# Nanobody substitutions against DNA topoisomerase IV

The target was DNA topoisomerase IV from Flavobacteriaceae, possibly a single domain of it.

Target sequence: MKKIILLFCAFAMASCYEAKHDCTDFKTGKFVSEVTINGVKKSTTSIRTDALVIETYEGKTDTATIRWVNDCEYILQKLHPKNMAEKQAISIRILTTLEKKYTFEFGIVGSDARQKGTATQIN

Starting nanobody, numbered sequentially along the chain: QLQLVESGGGLVQAGGSMRLSCAASRNIETMLMGWHRQAPGKQRELVAKILVDRTNYADSVKGRFTISRDNTKNTVYLQMNSLKVEDTAVYYCAAYDYIRDEDYWGQGTQVTVSS

Folding the sequences together gives this model.
Amino acid sequence: MKKIILLFCAFAMASCYEAKHDCTDFKTGKFVSEVTINGVKKSTTSIRTDALVIETYEGKTDTATIRWVNDCEYILQKLHPKNMAEKQAISIRILTTLEKKYTFEFGIVGSDARQKGTATQIN
Amino acid sequence: QLQLVESGGGLVQAGGSMRLSCAASRNIETMLMGWHRQAPGKQRELVAKILVDRTNYADSVKGRFTISRDNTKNTVYLQMNSLKVEDTAVYYCAAYDYIRDEDYWGQGTQVTVSS
């Protein structure tokens, strides 16, 4: 198991403090996100506020509520889901940050399936 | 093409209460709604704002004023308690539409607090 993971986590705690500060720079703003699915890049622009995320993809706008569960992880819930799949909450975890850019992973809350992407803050 | 109409202003004695209403001509659910005020000779200042269920208040009104909204009526409220003479101002309802990147303002309602 399991003991090796505990020892490694103890040494990693100091670097977690640094990552928390970097993540909080991205709590709000305007972003362009890119995800590659089956070899195809998909780009979404978004406005992130303290209570809403407004996403635009291919000219269509959609809204979700946002809550941060820690400095680097937040949950999105579509405001007006159109089907059962859209009722599923999405978890986003920021993985690395550099200046105005960050990498992230996301997936349905409770699912092990995760996808990765990159985002750039543009305002 | 959003109209905001304030109502509920008037004269009230210090220590009293008053509720302002702001009726919007269409859905405001995804907008940042707020109340601002402008006293004679002063700059307009933010009093309270609400986005979804998140509220923020100017320090001068915390604990005395409450902003709320009823999306089914497209209406925002400002409940003002423990009013002071310093609260005398024209109160404006404002909306910011994140999708259109546009601000909208009402014409204002006068609140006068007498000692």
């Amino acid at each position: 198991m399991k003991k090796i993971i505990l020892l490694f986590c103890a040494f990693a705690m100091a670097s977690c403090y640094e990552a928390k500060h970097d993540c909080t720079d991205f709590k709000t703003g305007k972003f362009v996100s890119e995800v590659t699915i089956n070899g195809v890049k998909k780009s979404t622009t978004s406005i992130r506020t303290d209570a809403l995320v407004i996403e635009t993809y291919e000219g269509k706008t959609d809204t979700a509520t946002i809550r941060w569960v820690n400095d680097c992880e937040y949950i999105l819930q579509k405001l007006h889901p159109k089907n059962m799949a859209e009722k599923q909450a999405i978890s986003i975890r920021i993985l690395t940050t550099l200046e105005k850019k960050y990498t992230f992973e996301f997936g349905i809350v409770g699912s092990d399936a995760r996808q990765k992407g990159t985002a750039t803050q543009i305002n | 093409q959003l109209q905001l109409v304030e109502s509920g202003g008037g004269l009230v004695q210090a220590g009293g209460s008053m509720r302002l209403s702001c009726a919007a001509s269409r859905n405001i659910e995804t907008m940042l709604m707020g109340w601002h005020r402008q006293a004679p000779g002063k700059q307009r200042e933010l009093v309270a704002k609400i986005l979804v269920d998140r509220t923020n208040y100017a320090d001068s009104v915390k604990g005395r004023f409450t902003i709320s909204r009823d999306n089914t009526k497209n209406t925002v409220y400002l409940q003002m308690n423990s009013l002071k003479v310093e609260d005398t101002a024209v109160y404006y309802c404002a909306a910011y539409d994140y999708i259109r990147d546009e601000d909208y303002w009402g014409q204002g309602t006068q609140v006068t607090v007498s000692s």

All structures and effects on binding described here were computed from models of the complex, and none was measured.

1. The first mutant carried Thr30Asn in the binder's CDR1, where the threonine had rested against target Leu52. It was predicted to bind less tightly than the running best, the starting design, which was kept. The mutant could not be placed reliably on the target. A polar amide may have been a poorer neighbor for leucine than threonine with its methyl group.

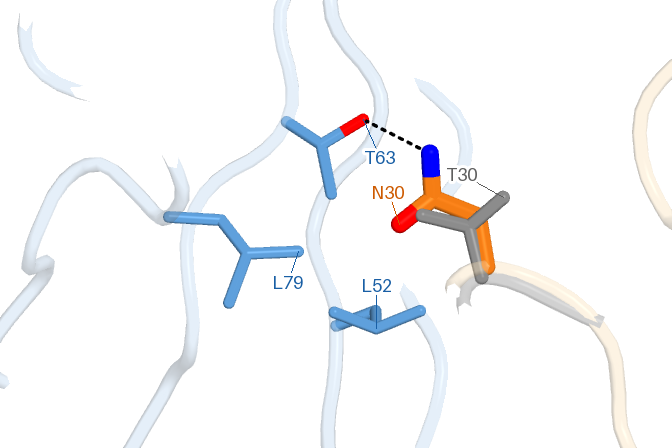
Thr30Asn near target Leu52, Thr63 and Leu79, with the old side chain gray, the new one orange and target residues blue. The close-ups each come from a single predicted structure, whose polar contacts are dashed; some don't hold up in repeat predictions, and the text doesn't count them.

2. Thr30Arg put a long, charged side chain at the same spot beside target Leu52. Predicted binding strength was lower than for the running best. No dependable complex emerged, but together with the asparagine result this suggested that the leucine prefers a less polar partner.

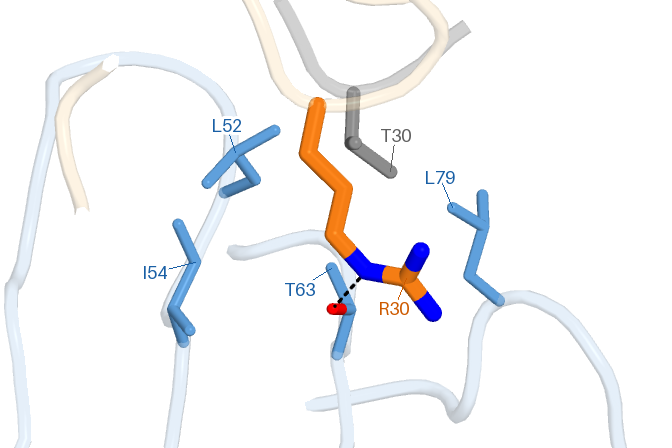
Thr30Arg with target Leu52, Ile54, Thr63 and Leu79.

3. Arg54Asn changed a CDR2 arginine that had hydrogen-bonded to the backbone of target Asp50 and Ile66 and lain against target Ala51. When it was introduced into the running best, modelled binding was greatly weakened, and the binder's position became uncertain. Arginine carries hydrogen-bond donors suited to backbone carbonyls at the end of a long chain, and asparagine was probably too short to reach the same partners.

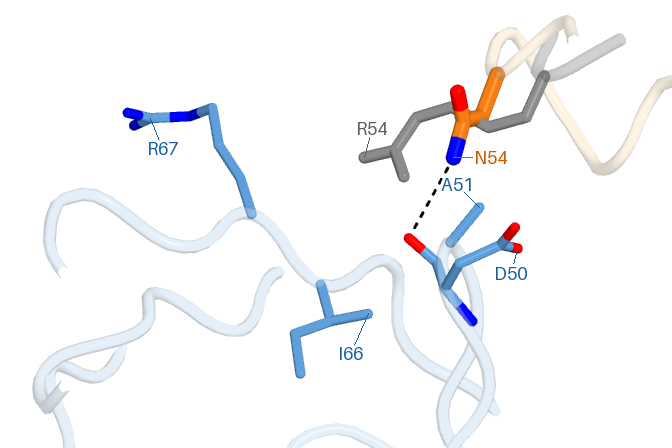
Arg54Asn with target Asp50, Ala51, Ile66 and Arg67.

4. Ile99Val shortened a CDR3 residue that had packed against target Ile54. This mutant was predicted to bind about as tightly as the running best and was not carried forward. The valine only grazed target Ile54, so close packing at this spot seemed to contribute little.

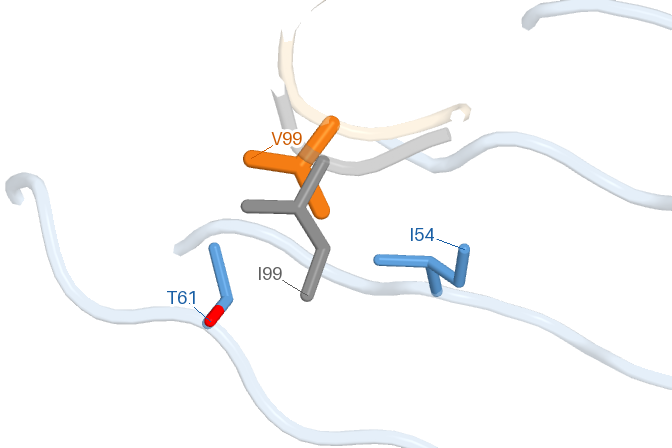
Ile99Val beside target Ile54 and Thr61.

5. Arg54His placed a ring where the binder's arginine had bonded to the backbone of target Asp50 and Ile66. Computed binding strength was lower than for the running best, though the loss was smaller than with asparagine. The new contacts could not be established. Histidine can donate hydrogen bonds, but it presumably lacked the reach to span this site.

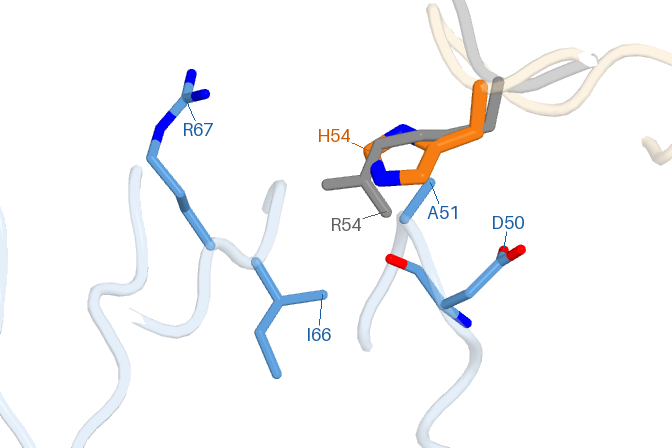
Arg54His near target Asp50, Ala51 and Ile66.

6. This mutant combined Arg54Lys, Tyr98Val and Ile99Tyr. The arginine had held the target backbone, while in CDR3 Tyr98 had lain against target Thr49 and Ile54, and Ile99 against the latter. With all three introduced into the running best, predicted binding was greatly weakened. No trustworthy arrangement was found. Loss of the arginine's guanidinium group was a plausible cause, but it could not be separated from the reshaping of CDR3.

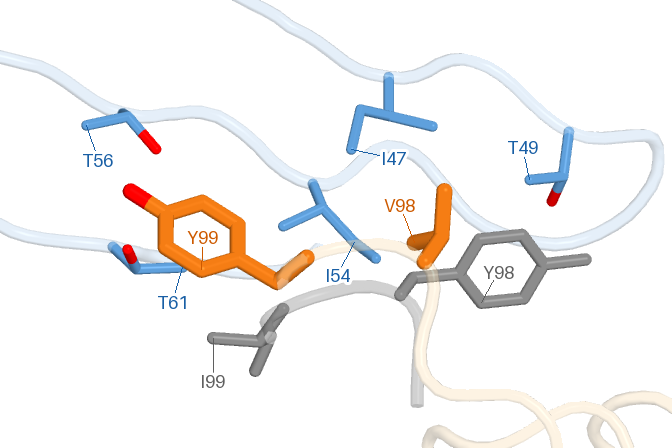
Tyr98Val and Ile99Tyr, overlaid on the earlier design's pose, with target Ile47, Thr49 and Ile54.

7. Glu29Thr, Leu51His and Asn56Asp were made together. In CDR1, Glu29 had leaned on target Leu79 and hydrogen-bonded to target His80. In CDR2, Leu51 had touched target Ala51 and Leu52, and Asn56 had lacked a consistent partner. The mutant was predicted to bind far less tightly than the running best and had no clear docking position. Contacts may have been lost from both loops, but no single substitution could be blamed.

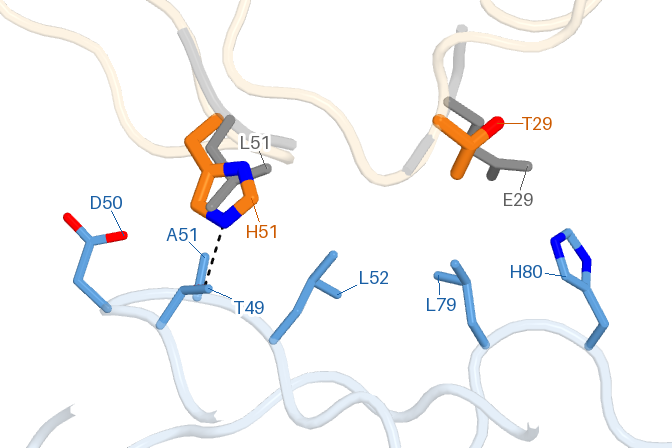
Leu51His and Glu29Thr with target Ala51, Leu52, Leu79 and His80.

8. Thr30Arg, Leu51Arg and Tyr98Leu replaced binder residues that between them had covered target Thr49, Ala51, Leu52 and Ile54. Modelled binding strength was far lower than for the running best, and the interface was unresolved. Thr30Arg had already been unfavorable alone, and a second bulky, charged side chain may have been harder still to fit against this largely nonpolar patch.

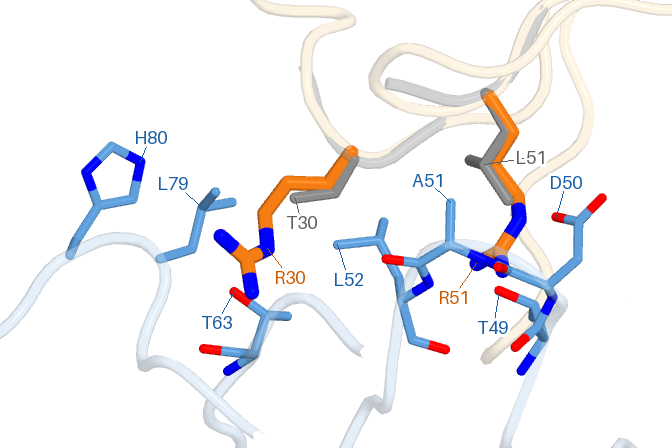
Leu51Arg and Thr30Arg, overlaid on the earlier design's pose, with target Thr49, Ala51, Leu52 and Leu79.

9. Glu29Tyr exchanged the binder glutamate that had contacted target Leu79 and His80 for an aromatic residue. When it was introduced into the running best, predicted binding was greatly weakened. The model gave no reliable view of the tyrosine's contacts. Its rigid ring probably could not present a hydrogen-bond partner to the histidine as the flexible glutamate had.

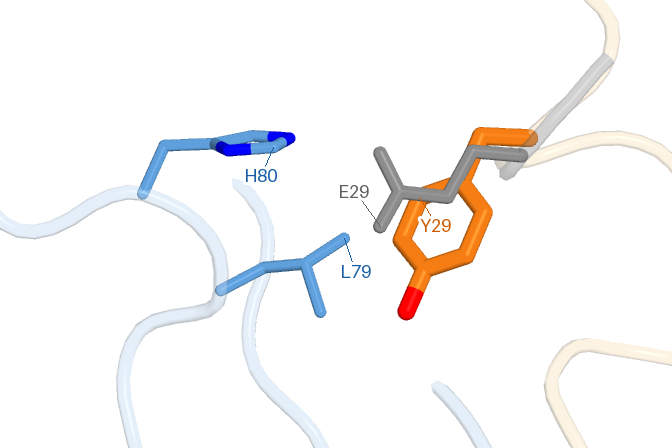
Glu29Tyr beside target Leu79 and His80.

10. Arg54Glu reversed the charge of the binder residue bonded to the backbone of target Asp50 and Ile66. This mutant was predicted to bind far less tightly than the running best and found no convincing placement. A carboxylate cannot donate hydrogen bonds to carbonyls and might also be repelled by target Asp50. The losses at this position pointed to a need for arginine itself.

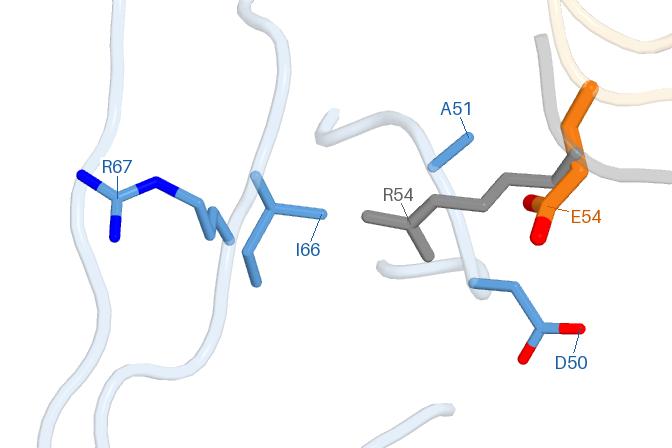
Arg54Glu with target Asp50, Ala51, Ile66 and Arg67.

11. Asn56Val altered a CDR2 residue that had made no lasting contact with the target. Computed binding strength was lower than for the running best, and the bound arrangement was uncertain. The contacts did not explain this result.

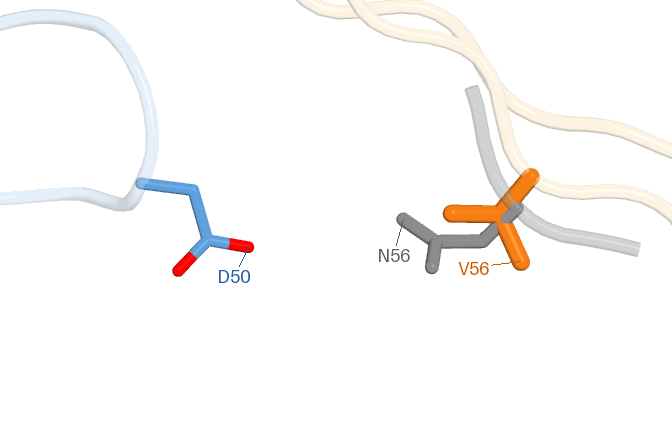
Asn56Val shown with target Asp50.

12. Glu29Tyr, Thr30Ile and Tyr98Phe were combined. The glutamate had met target Leu79 and His80, the threonine target Leu52, and the tyrosine target Thr49 and Ile54. With these substitutions in the running best, modelled binding was greatly weakened. No new contacts could be assigned. Because Glu29Tyr had caused a large predicted loss alone, the result said little about its companions.

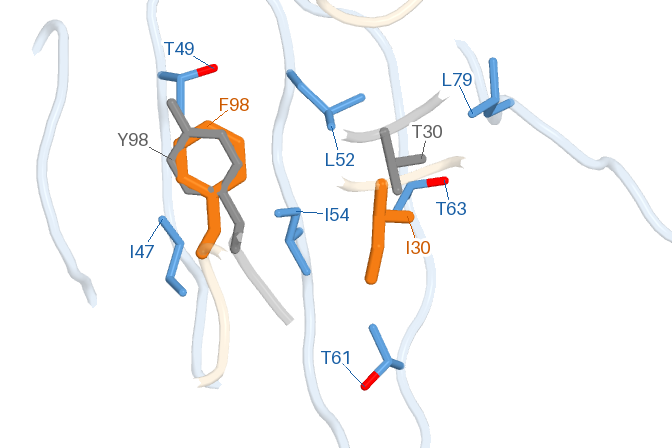
Tyr98Phe and Thr30Ile with target Thr49, Leu52 and Ile54.

13. Glu29Tyr and Tyr98Phe were next joined by Met31Ala. The first two again altered residues touching target Leu79, His80, Thr49 and Ile54, whereas the CDR1 methionine had no regular target partner. The mutant was predicted to bind far less tightly than the running best, still the starting design. Its placement was unreliable, and Glu29Tyr could again have accounted for the loss.

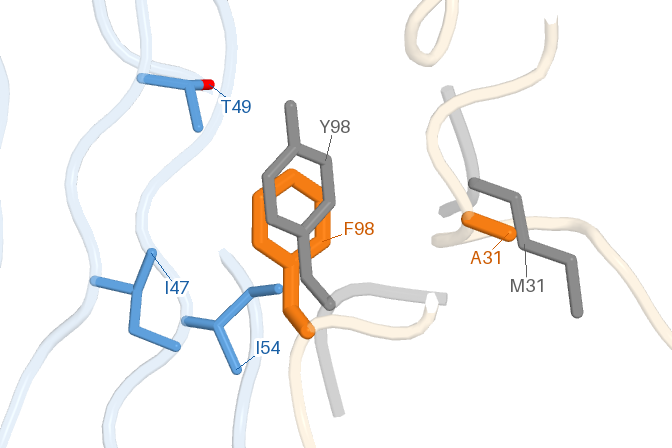
Tyr98Phe and Met31Ala with target Ile47, Thr49 and Ile54.

14. Leu51Glu put an acidic side chain into CDR2, where leucine had packed against target Ala51 and Leu52. Predicted binding strength was higher than for the running best, and this mutant took its place. The glutamate gave up the contact with target Leu52, stayed against target Ala51 and formed a hydrogen bond to target Thr49. That polar contact probably outweighed the nonpolar packing it replaced.

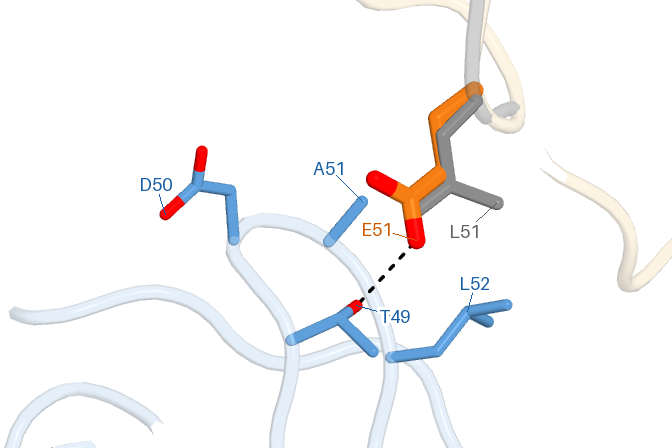
Leu51Glu with target Thr49, Asp50, Ala51 and Leu52.

15. Glu29Tyr was tried in the design now carrying Glu51, where binder Glu29 still touched target Leu79 and bonded to target His80. When it was introduced into this running best, computed binding was greatly weakened. Once more there was no credible complex, suggesting that the gain in CDR2 had not made the CDR1 glutamate dispensable.

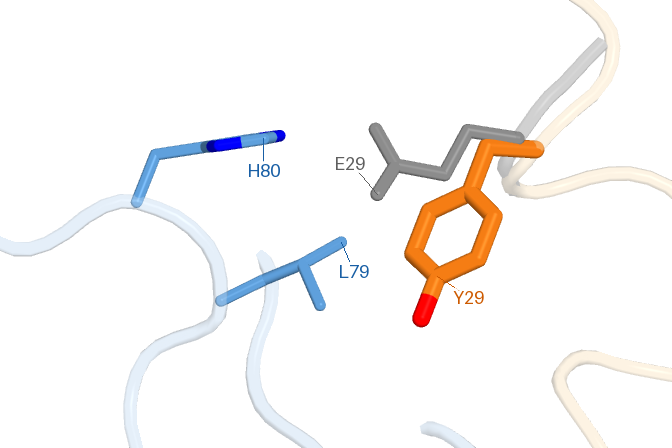
Glu29Tyr near target Leu79 and His80.

16. Glu29Asp kept the charge but shortened the side chain that had reached target Leu79 and His80. The mutant was predicted to bind less tightly than the running best, so glutamate stayed. Aspartate retained the hydrogen bond to the histidine but lost the packing against the leucine. Glutamate's extra methylene therefore appeared to matter alongside its carboxylate.

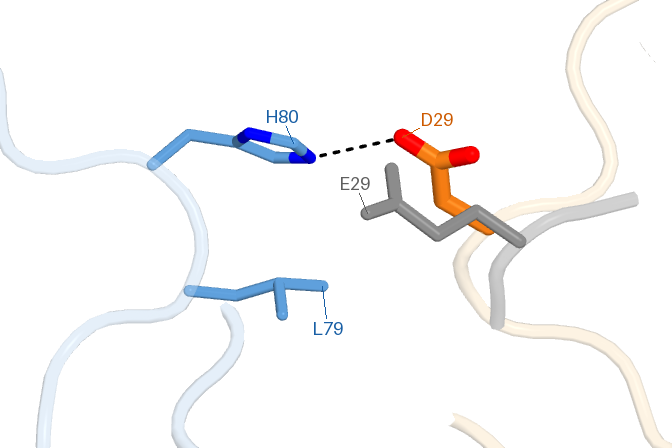
Glu29Asp beside target Leu79 and His80.

17. Tyr98Asn replaced the CDR3 ring lying against target Thr49 and Ile54 with a small amide. Modelled binding strength was far lower than for the running best, and the binder had no well-defined position. A broad aromatic surface seemed to be needed here, which asparagine could not supply.

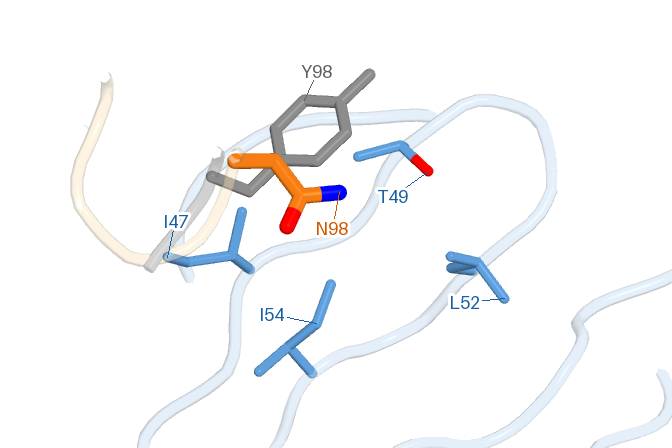
Tyr98Asn with target Ile47, Thr49, Leu52 and Ile54.

18. Thr30Ile, Tyr96Arg and Tyr98Phe were made together. In the running best, binder Thr30 had only brushed target Leu52, Thr63 and Leu79. In CDR3, Tyr96 had no persistent target contact, and Tyr98 had rested on target Thr49 and Ile54. With the three introduced, predicted binding was greatly improved, and the mutant became the running best. Binder Ile30 packed against target Leu52, Phe98 kept target Thr49 but not Ile54, and Arg96 gained no stable partner. Elsewhere, binder Glu29 added packing against target His80, and binder Glu51 came close to the similarly charged target Asp50. Better nonpolar packing by the isoleucine was a plausible contributor, though no substitution was isolated. Thr30Ile and Tyr98Phe had also appeared in mutant 12, where Glu29Tyr may have masked a benefit, although that mutant also lacked Glu51 and Arg96.

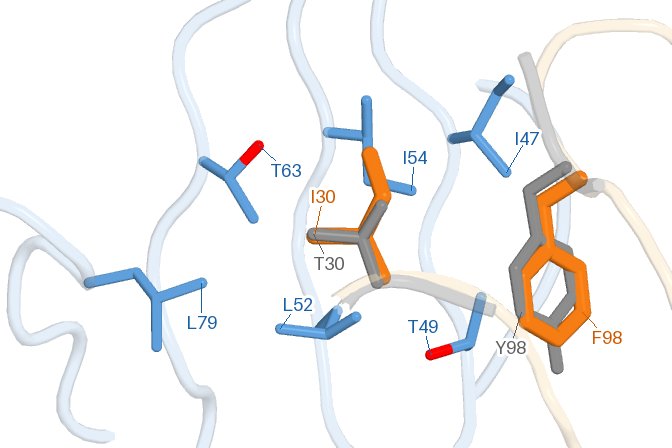
Tyr98Phe and Thr30Ile with target Thr49, Leu52, Ile54 and Leu79.

19. This mutant carried Glu29Gln, Glu51Tyr and Val52Asn. Binder Glu29 had engaged target Leu79 and His80, Glu51 had bonded to target Thr49 beside Asp50 and Ala51, and binder Val52 had touched target Leu52. It was predicted to bind far less tightly than the running best and was not kept. Its contacts could not be determined. Removing the acidic groups and putting an amide beside the leucine could each have contributed.

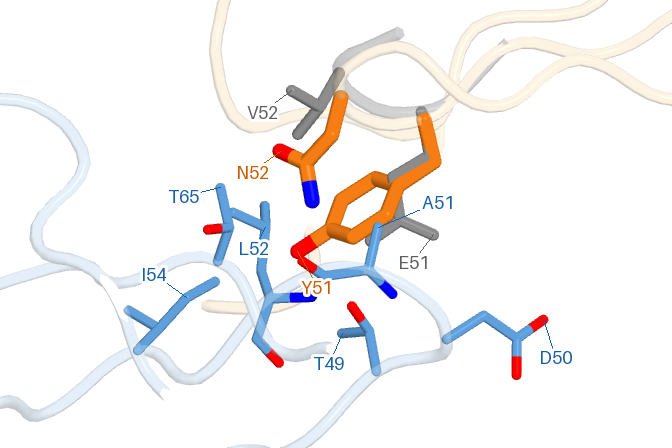
Glu51Tyr and Val52Asn, overlaid on the earlier design's pose, with target Thr49, Asp50, Ala51 and Leu52.

The best design overall was mutant 18, which differed from the start by Thr30Ile, Leu51Glu, Tyr96Arg and Tyr98Phe. It was predicted to bind far more tightly than the starting nanobody, and its interface was modelled with confidence.

Final sequence: QLQLVESGGGLVQAGGSMRLSCAASRNIEIMLMGWHRQAPGKQRELVAKIEVDRTNYADSVKGRFTISRDNTKNTVYLQMNSLKVEDTAVYYCAARDFIRDEDYWGQGTQVTVSS

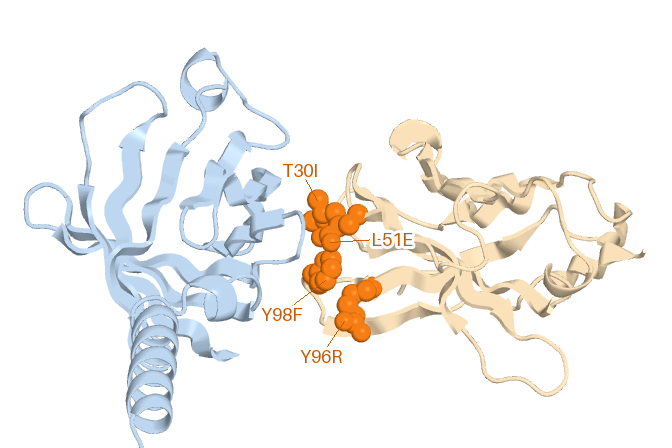
The final complex, with the target pale blue, the binder pale orange and the side chains that differ from the start as orange spheres.

The predictions favored a binder anchored by Arg54, which reached the backbone of target Asp50 and Ile66, and by Glu29, which was long enough both to bond to target His80 and to lie against target Leu79. Every mutant that replaced either residue fared worse. At binder position 51 they preferred glutamate, hydrogen-bonded to target Thr49, over leucine, and the final design tolerated its closeness to target Asp50.

Around these polar contacts, the favored design used nonpolar side chains: Ile30 and Val52 against target Leu52, an aromatic ring at position 98 against target Thr49, and Ile99 against target Ile54, where valine had done about as well. Ile30, Arg96 and Phe98 were supported only as a set. The predictions argued against shortening binder Arg54 or reversing its charge, against a shorter or aromatic residue at 29, against asparagine or arginine at 30, and against a small polar residue at 98. They also disfavored valine at binder position 56, even though the asparagine there had no steady contact with the target.